Biochemist: A leucine sits among acidic residues on a helix of our target, a glutaredoxin/thioredoxin-like protein from the Parcubacteria group. The binder is a nanobody, numbered sequentially rather than by an antibody scheme.

The target sequence is: MKKITLDVLTTPGCIHCDEFLDFWQLIAGEWPNVTMREISIITIEGQVLARKHQMFAAPSIIVNDEVFASGGFNTVKFVEKIRELSI

The starting nanobody is: QVQLQESGGGLVQAGGSLRLSCTTSGLAYPPSVASWFRQAPGEEREFVGAIFGSDGRTDYADSVKGRFTISRDNAKNTFYLQMNSLKTEDTAVYYCAAVGRSAENPTKSQLYWGQGTQVTVSS

Modelled complex:
């Protein structure tokens, strides 16, 4: 499977960020080709990524350096995206 | 020690309905996400759907959307899979899963699985 990067850009106290990270925990064992990083906006790297991707809402879910979703997410569409990129 | 226990599986005719239950114990709070998966013999495990703790939002795989409904009753520590208009291709072992915090160590979310319950849909 092709290697995939998953960067999850978060803010402190973000409920939807926590939900995405918990959902990722549920499915991550099926996707060993995906490297996930949680990156808080309060860090230097988080600030750089927020500017690069013009972050307007948390979480910002970034797959292979391209924003997949912001502020919320759809689990089925996310898994379909990962499956397509894994081929 | 967190436990998830499925019940309600069995044999049902195509077109019929069945409700699965997943009872949780040992969690400090209701799960942040609760989900159903299924696995037919010789197949990879398939995501069926999930319900989220914050707002009760549900997502479903396309193969079951419109036919299956996930719900929960936090007072009973139980979440459900209502399966309607069952097809023979729905035959599988159904597993419940949840991500949550144990009562013993509530500082860390962990993934928990049930043992599975067989659903068989006859034509």
């Amino acid at each position: 499977m092709k290697k995939i990067t998953l960067d999850v850009l978060t803010t402190p106290g973000c409920i939807h960020c926590d939900e995405f990270l918990d959902f990722w925990q549920l499915i991550a064992g099926e996707w060993p080709n995906v490297t996930m990083r949680e990156i808080s906006i309060i860090t230097i790297e988080g600030q750089v990524l927020a500017r690069k991707h013009q972050m307007f809402a948390a979480p910002s879910i970034i797959v292979n350096d391209e924003v997949f979703a912001s502020g919320g997410f759809n689990t089925v569409k996310f898994v379909e995206k990962i499956r397509e990129l894994s081929i | 020690q967190v436990q998830l226990q499925e019940s309600g599986g069995g044999l049902v005719q195509a077109g019929g309905s069945l409700r699965l239950s997943c009872t949780t114990s040992g969690l400090a709070y209701p799960p942040s996400v609760a989900s159903w998966f299924r696995q037919a013999p010789g197949e990879e495990r398939e995501f069926v759907g999930a319900i989220f703790g914050s707002d009760g939002r549900t997502d479903y795989a396309d193969s079951v959307k419109g036919r299956f409904t996930i719900s929960r009753d936090n007072a009973k520590n139980t979440f459900y899979l209502q399966m309607n208009s069952l097809k023979t291709e729905d035959t599988a072992v159904y597993y419940c899963a949840a991500v949550g915090r144990s009562a013993e160590n509530p500082t860390k979310s962990q993934l928990y699985w049930g043992q599975g319950t067989q659903v068989t849909v006859s034509s």

How do they meet?

Structural biologist: The structures and outcomes I describe all come from computation, not measurement. That leucine, target L26, touches binder S35, F37, V99 and L111. Binder F52 lies against target E19, F23, F73 and T75, while binder R45 and R57 form salt bridges with target E30 and E19, respectively. Each round changes the baseline, meaning the best nanobody so far.

Biochemist: What do V99L, A103R and S109G do in CDR3?

Structural biologist: Predicted affinity decreases sharply. Originally V99 rests on target D22 and L26, S109 grazes target D22 and Q25, and A103 has no stable contact. The variant cannot be placed reliably, so the cause is unclear.

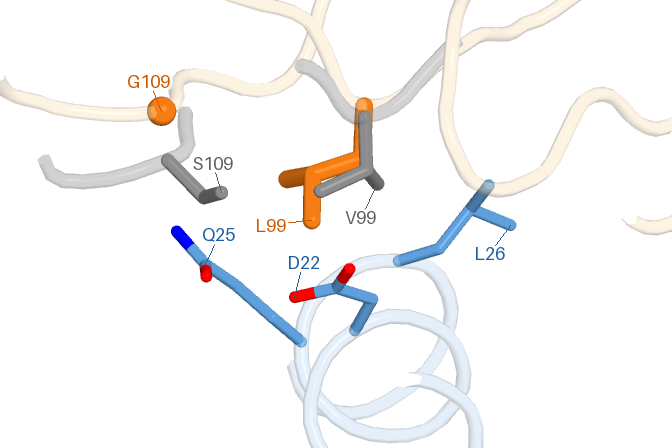
V99L and S109G near target D22, Q25 and L26, with old side chains gray, new ones orange and target residues blue. In every panel, a dashed line is a polar contact in that particular model; the description keeps to bonds found in a majority of the models.

Biochemist: And F52N and S54Y in CDR2, with S109Q?

Structural biologist: They are predicted to impair binding greatly, leaving no trustworthy pose. Asparagine probably cannot replace the F52 ring against the target's phenylalanines, though swapping S54, which hydrogen-bonds to target E19, for bulky tyrosine could also matter.

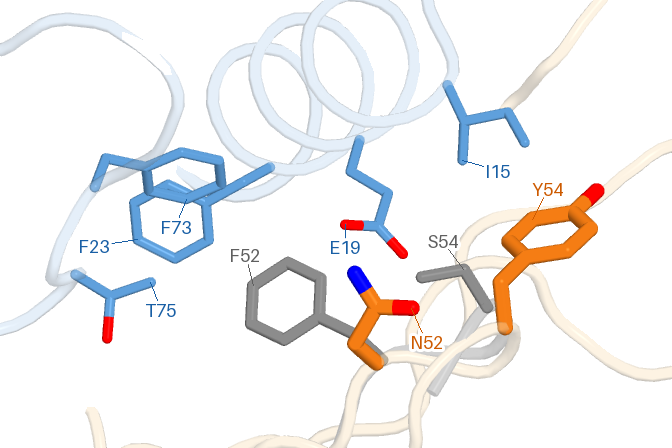
F52N and S54Y, laid onto the earlier pose, near target E19, F23 and F73.

Biochemist: Suppose V99L and S109G come with S54N instead?

Structural biologist: Predicted affinity decreases, though less than in the first round. The replaced residues border target E19, D22, Q25 and L26, but without a dependable complex I cannot say which contacts survive.

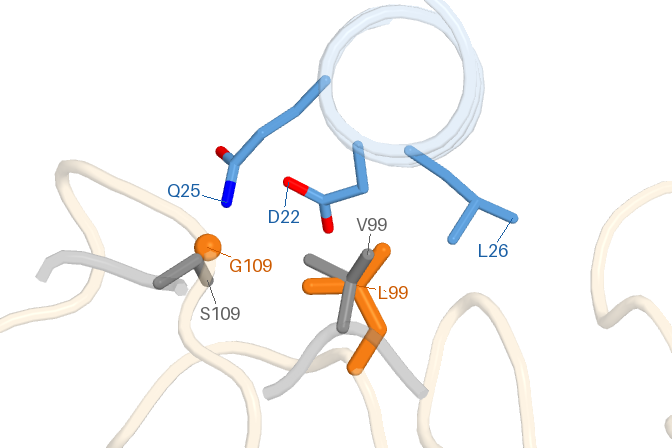
V99L and S109G beside target D22, Q25 and L26.

Biochemist: What about S35W in CDR1, with S54H?

Structural biologist: A large decrease in predicted affinity follows, and the pose is uncertain. Little S35 sits against target L26, where tryptophan may not fit, and histidine might disrupt the bond from position 54 to target E19.

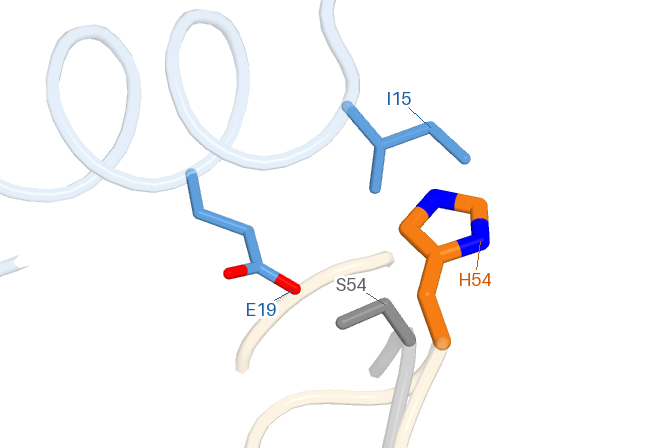
S54H near target I15 and E19.

Biochemist: How do F52Y, R57K and S109Q fare?

Structural biologist: They are predicted to impair binding severely, with no reliable placement. Tyrosine adds a hydroxyl where F52 meets the target's aromatic rings. Lysine keeps the charge of R57 but may not reach both target E19 and the backbone of target F73, as arginine does. Neither explanation is isolated.

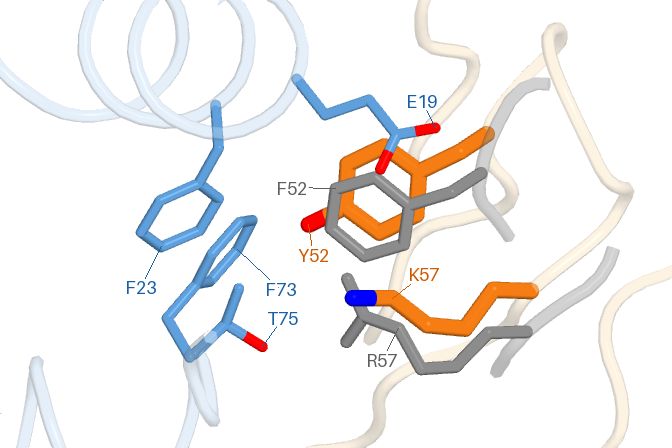
F52Y and R57K among target E19, F23, F73 and T75.

Biochemist: What happens with S54N and D59P in CDR2?

Structural biologist: Predicted affinity is essentially unchanged, so the baseline stays. N54 retains the hydrogen bond to target E19. P59 still touches target T75 but lacks the aspartate's hydrogen bond, and binder F47 leaves target F23. Those losses seem tolerable here.

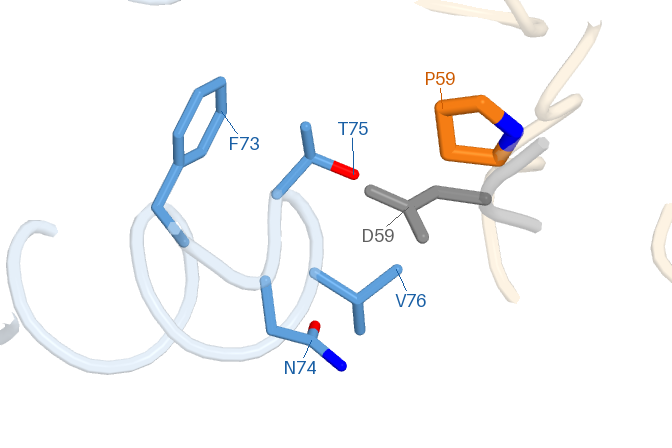
D59P beside target F73, N74, T75 and V76.

Biochemist: And V33P, G53T and D59E?

Structural biologist: Predicted affinity decreases steeply, and no convincing pose emerges. In the baseline, V33 touches target D22, D59 bonds to target T75, and G53 has no steady partner. Adding proline or removing glycine could distort the loops, while glutamate may overreach.

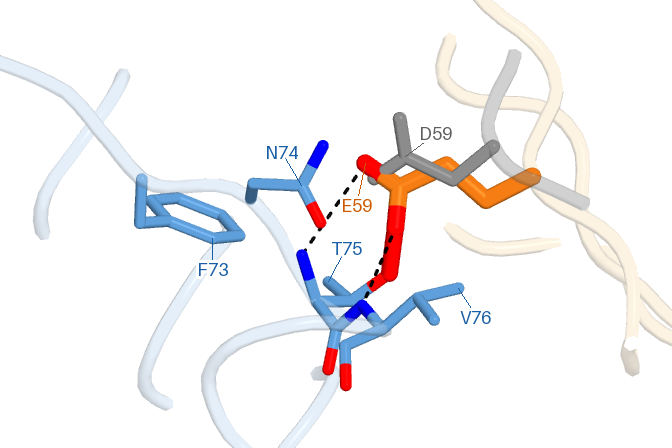
D59E near target F73, N74, T75 and V76.

Biochemist: What follows from S32A in CDR1, with F52D?

Structural biologist: The pair is predicted to impair binding heavily. Alanine cannot make the S32 hydrogen bond to target D22, and aspartate would replace a ring with negative charge near target E19. That is inference, since the variant's placement is unresolved.

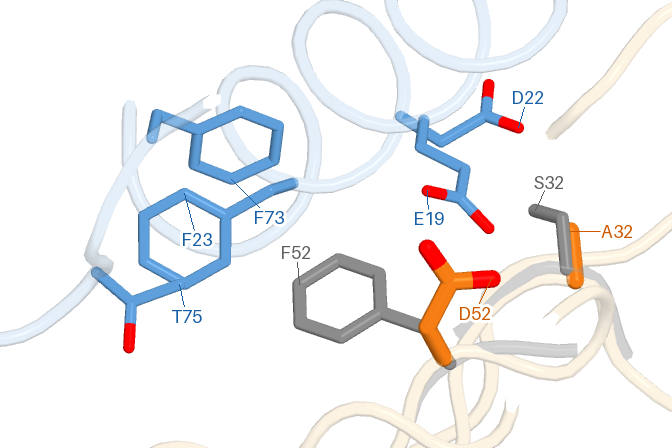
F52D and S32A, laid onto the earlier pose, near target E19, D22, F23 and F73.

Biochemist: How about V99L with L111V in CDR3?

Structural biologist: This round is predicted to improve binding, and both changes enter the baseline. Position 99 keeps target D22 and trades target L26 for Q25. V111 still touches target L26, without the backbone bond L111 makes to target Q25. Binder V33 gains target L26, and binder F47 gains target T75 and V76. Enlarging one side chain while shrinking another may seat the helix better. V99L also appears in two losing rounds, so its companions evidently matter.

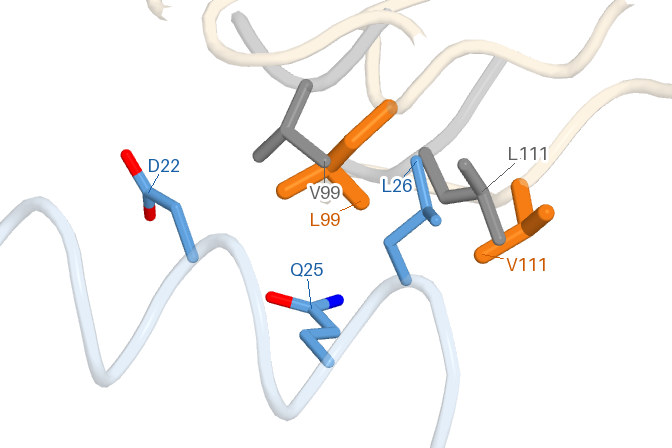
V99L and L111V beside target D22, Q25 and L26.

Biochemist: From there, what do S32Y and S109G do?

Structural biologist: Predicted affinity decreases greatly. Y32 lies against target D22 without serine's hydrogen bond. S109, whose backbone bonds to target Q25 in this baseline, becomes a glycine that hardly reaches it. Either lost bond could contribute.

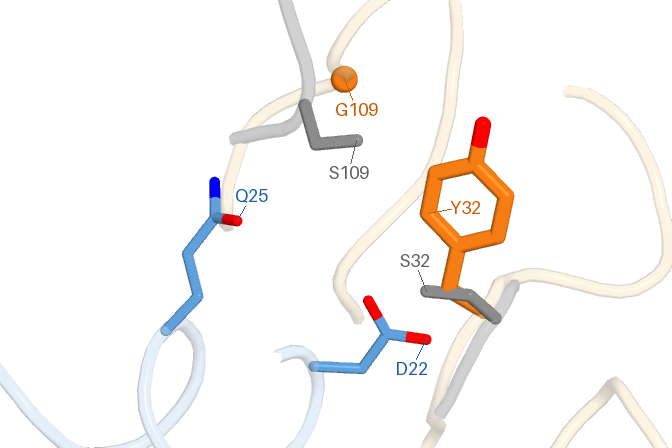
S32Y and S109G near target D22 and Q25.

Biochemist: And G56S and T58P in CDR2, with S102D in CDR3?

Structural biologist: Predicted affinity increases greatly, and all three are carried forward. None has a steady target contact before or after. Elsewhere, binder A50 gains target F23, and binder D59 shifts its packing from target T75 to N74, adding a hydrogen bond there. Binder D55 also no longer sits near the like charge of target E19. Perhaps proline's restricted backbone helps reshape CDR2, but no single change can take the credit.

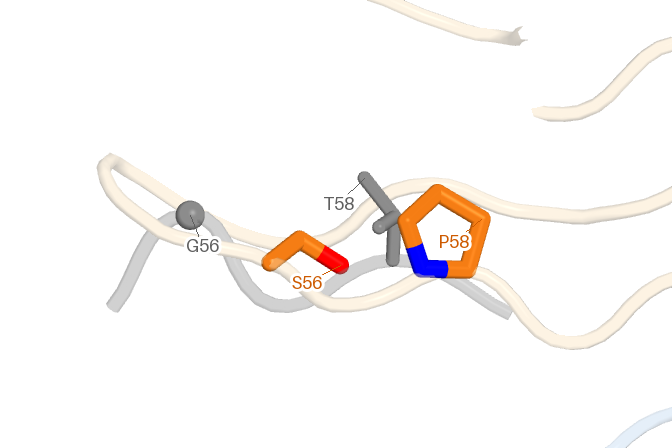
G56S and T58P, with no target residue close enough to draw.

Biochemist: What comes of D59N and S109D?

Structural biologist: They are predicted to impair binding. N59 still touches target N74 and bonds to the backbone of target T75, but loses the aspartate's other hydrogen bonds to both, and its contact with target V76. D109 keeps the backbone bond to target Q25, so position 59 seems the likelier cause.

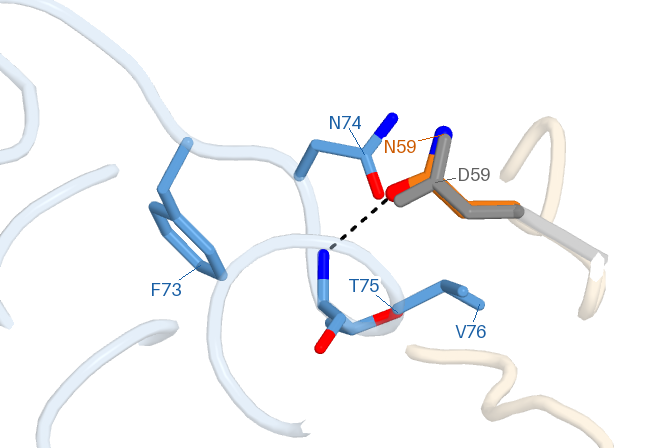
D59N beside target F73, N74, T75 and V76.

Biochemist: What about L99V with V111A?

Structural biologist: Predicted affinity decreases. V99 swaps target Q25 for L26, while A111 keeps target L26 and adds a backbone bond to target Q25. Binder F37 and W113 gain target I27 and L26, but binder V33, F47 and A50 lose target L26, V79 and F23, respectively. The smaller side chains may shift how the whole face sits.

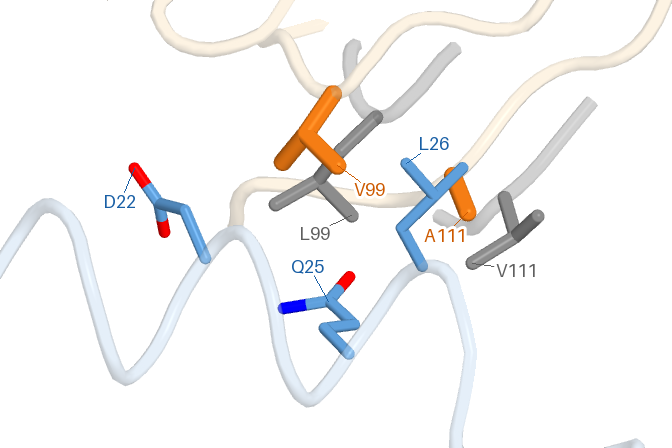
L99V and V111A near target D22, Q25 and L26.

Biochemist: And L99V with Q110R and V111L?

Structural biologist: Here the decrease in predicted affinity is large. V99 again trades target Q25 for L26, L111 stays on target L26, and position 110 only brushes target Q25 either way. The same contacts of binder V33, F47 and A50 vanish, suggesting that L99 supports packing beyond its own.

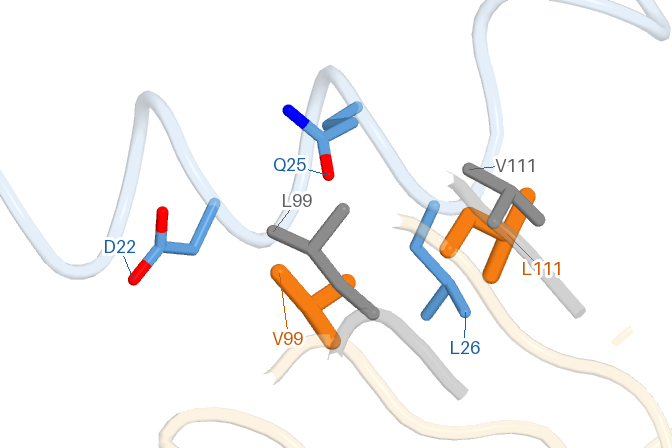
L99V and V111L beside target D22, Q25 and L26.

Biochemist: How do S35A and L99I turn out?

Structural biologist: They are predicted to impair binding strongly. A35 still touches target L26, while I99 keeps target Q25 but exchanges D22 for L26. Branching near the backbone may suit position 99 poorly, or the serine hydroxyl may matter. The contacts hardly explain so large an effect.

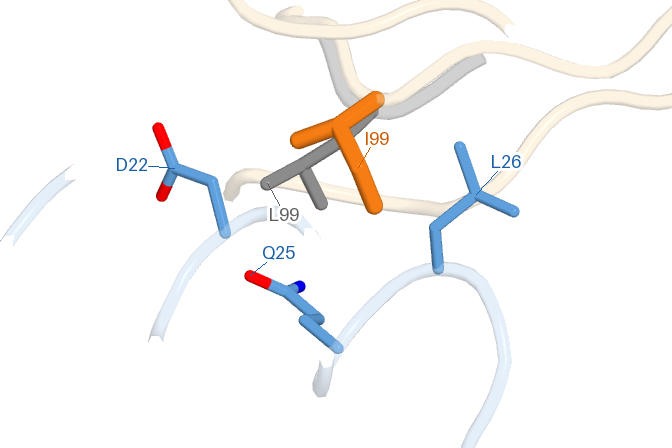
L99I near target D22, Q25 and L26.

Biochemist: What of A50L in CDR2, with S109A?

Structural biologist: Predicted affinity decreases sharply. A109 preserves the backbone bond to target Q25. L50 reaches target T75 as well as F23, but binder F47 loses target F23 and binder D59 loses target N74. Leucine plausibly crowds its neighbours.

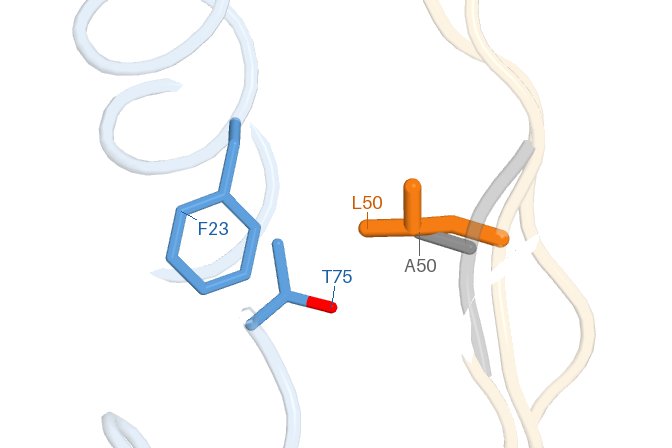
A50L beside target F23 and T75.

Biochemist: And A50V, F52I and L99V together?

Structural biologist: That combination is predicted to impair binding greatly. V50 moves from target F23 to T75, I52 loses target T75, and V99 retains only target D22. Binder V33 and F47 lose target L26 and F23, and the salt bridge from binder R45 to target E30 breaks. New hydrogen bonds from binder S109 to target D22 and Q25 apparently cannot compensate.

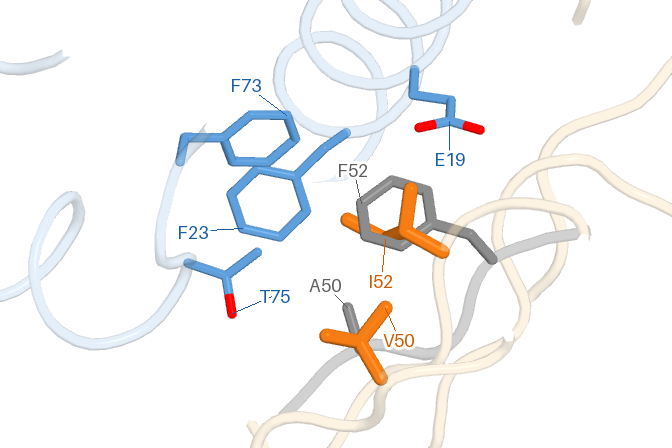
F52I and A50V among target E19, F23, F73 and T75.

Biochemist: What do V33K, L99E and Q110S give?

Structural biologist: A steep decrease in predicted affinity, without a credible pose. Q110 only skims the target, but V33 and L99 cover target D22, Q25 and L26 between them. Burying charges there is probably costly, especially glutamate beside target D22.

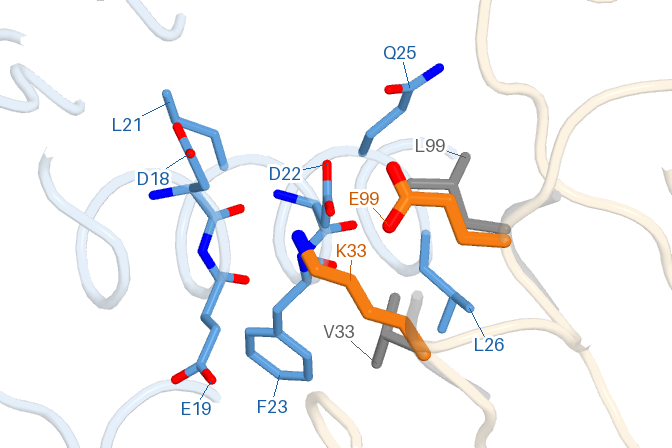
L99E and V33K, laid onto the earlier pose, near target D22, Q25 and L26.

Biochemist: And D59N, L99I and S109R?

Structural biologist: They are predicted to impair binding severely. The original residues engage target N74, T75 and V76 on one side and target D22 and Q25 on the other. Both patches may suffer, but the pose is too uncertain to tell.

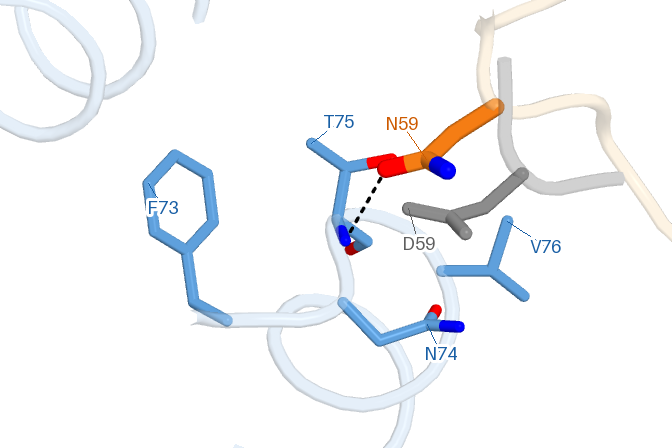
D59N near target F73, N74, T75 and V76.

Biochemist: Which design comes out best overall?

Structural biologist: The one carrying G56S, T58P, V99L, S102D and L111V. Its predicted affinity is far above the starting design's, and its interface is modelled confidently.

Its sequence is: QVQLQESGGGLVQAGGSLRLSCTTSGLAYPPSVASWFRQAPGEEREFVGAIFGSDSRPDYADSVKGRFTISRDNAKNTFYLQMNSLKTEDTAVYYCAALGRDAENPTKSQVYWGQGTQVTVSS

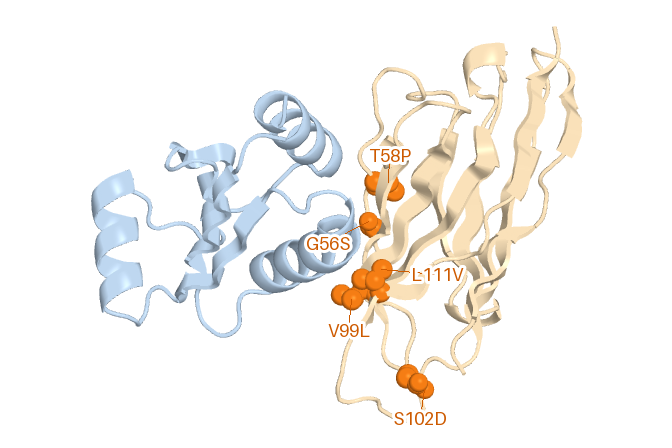
The whole final complex, target pale blue and binder pale orange, with side chains that differ from the start as orange spheres.

Biochemist: So what does this target want from a binder?

Structural biologist: The predictions favor a snug, largely nonpolar surface around target L26, made by binder V33, S35, F37 and V111, with leucine at binder position 99 against target D22 and Q25. Around target F23, they favor aromatic F47 and F52 with a small A50. Polar contacts complete the site: binder S32 to target D22, R45 to target E30, D59 to target N74 and T75, and the S109 backbone to target Q25. Binder S56, P58 and D102 are favored as a group, apparently acting indirectly.

Because the changes come in combinations, individual warnings are tentative. Still, the predictions argue against bulk at binder positions 32, 35 and 50, charge at 33 and 99, replacing F52, and, once this arrangement is in place, asparagine at 59 or valine or isoleucine at 99.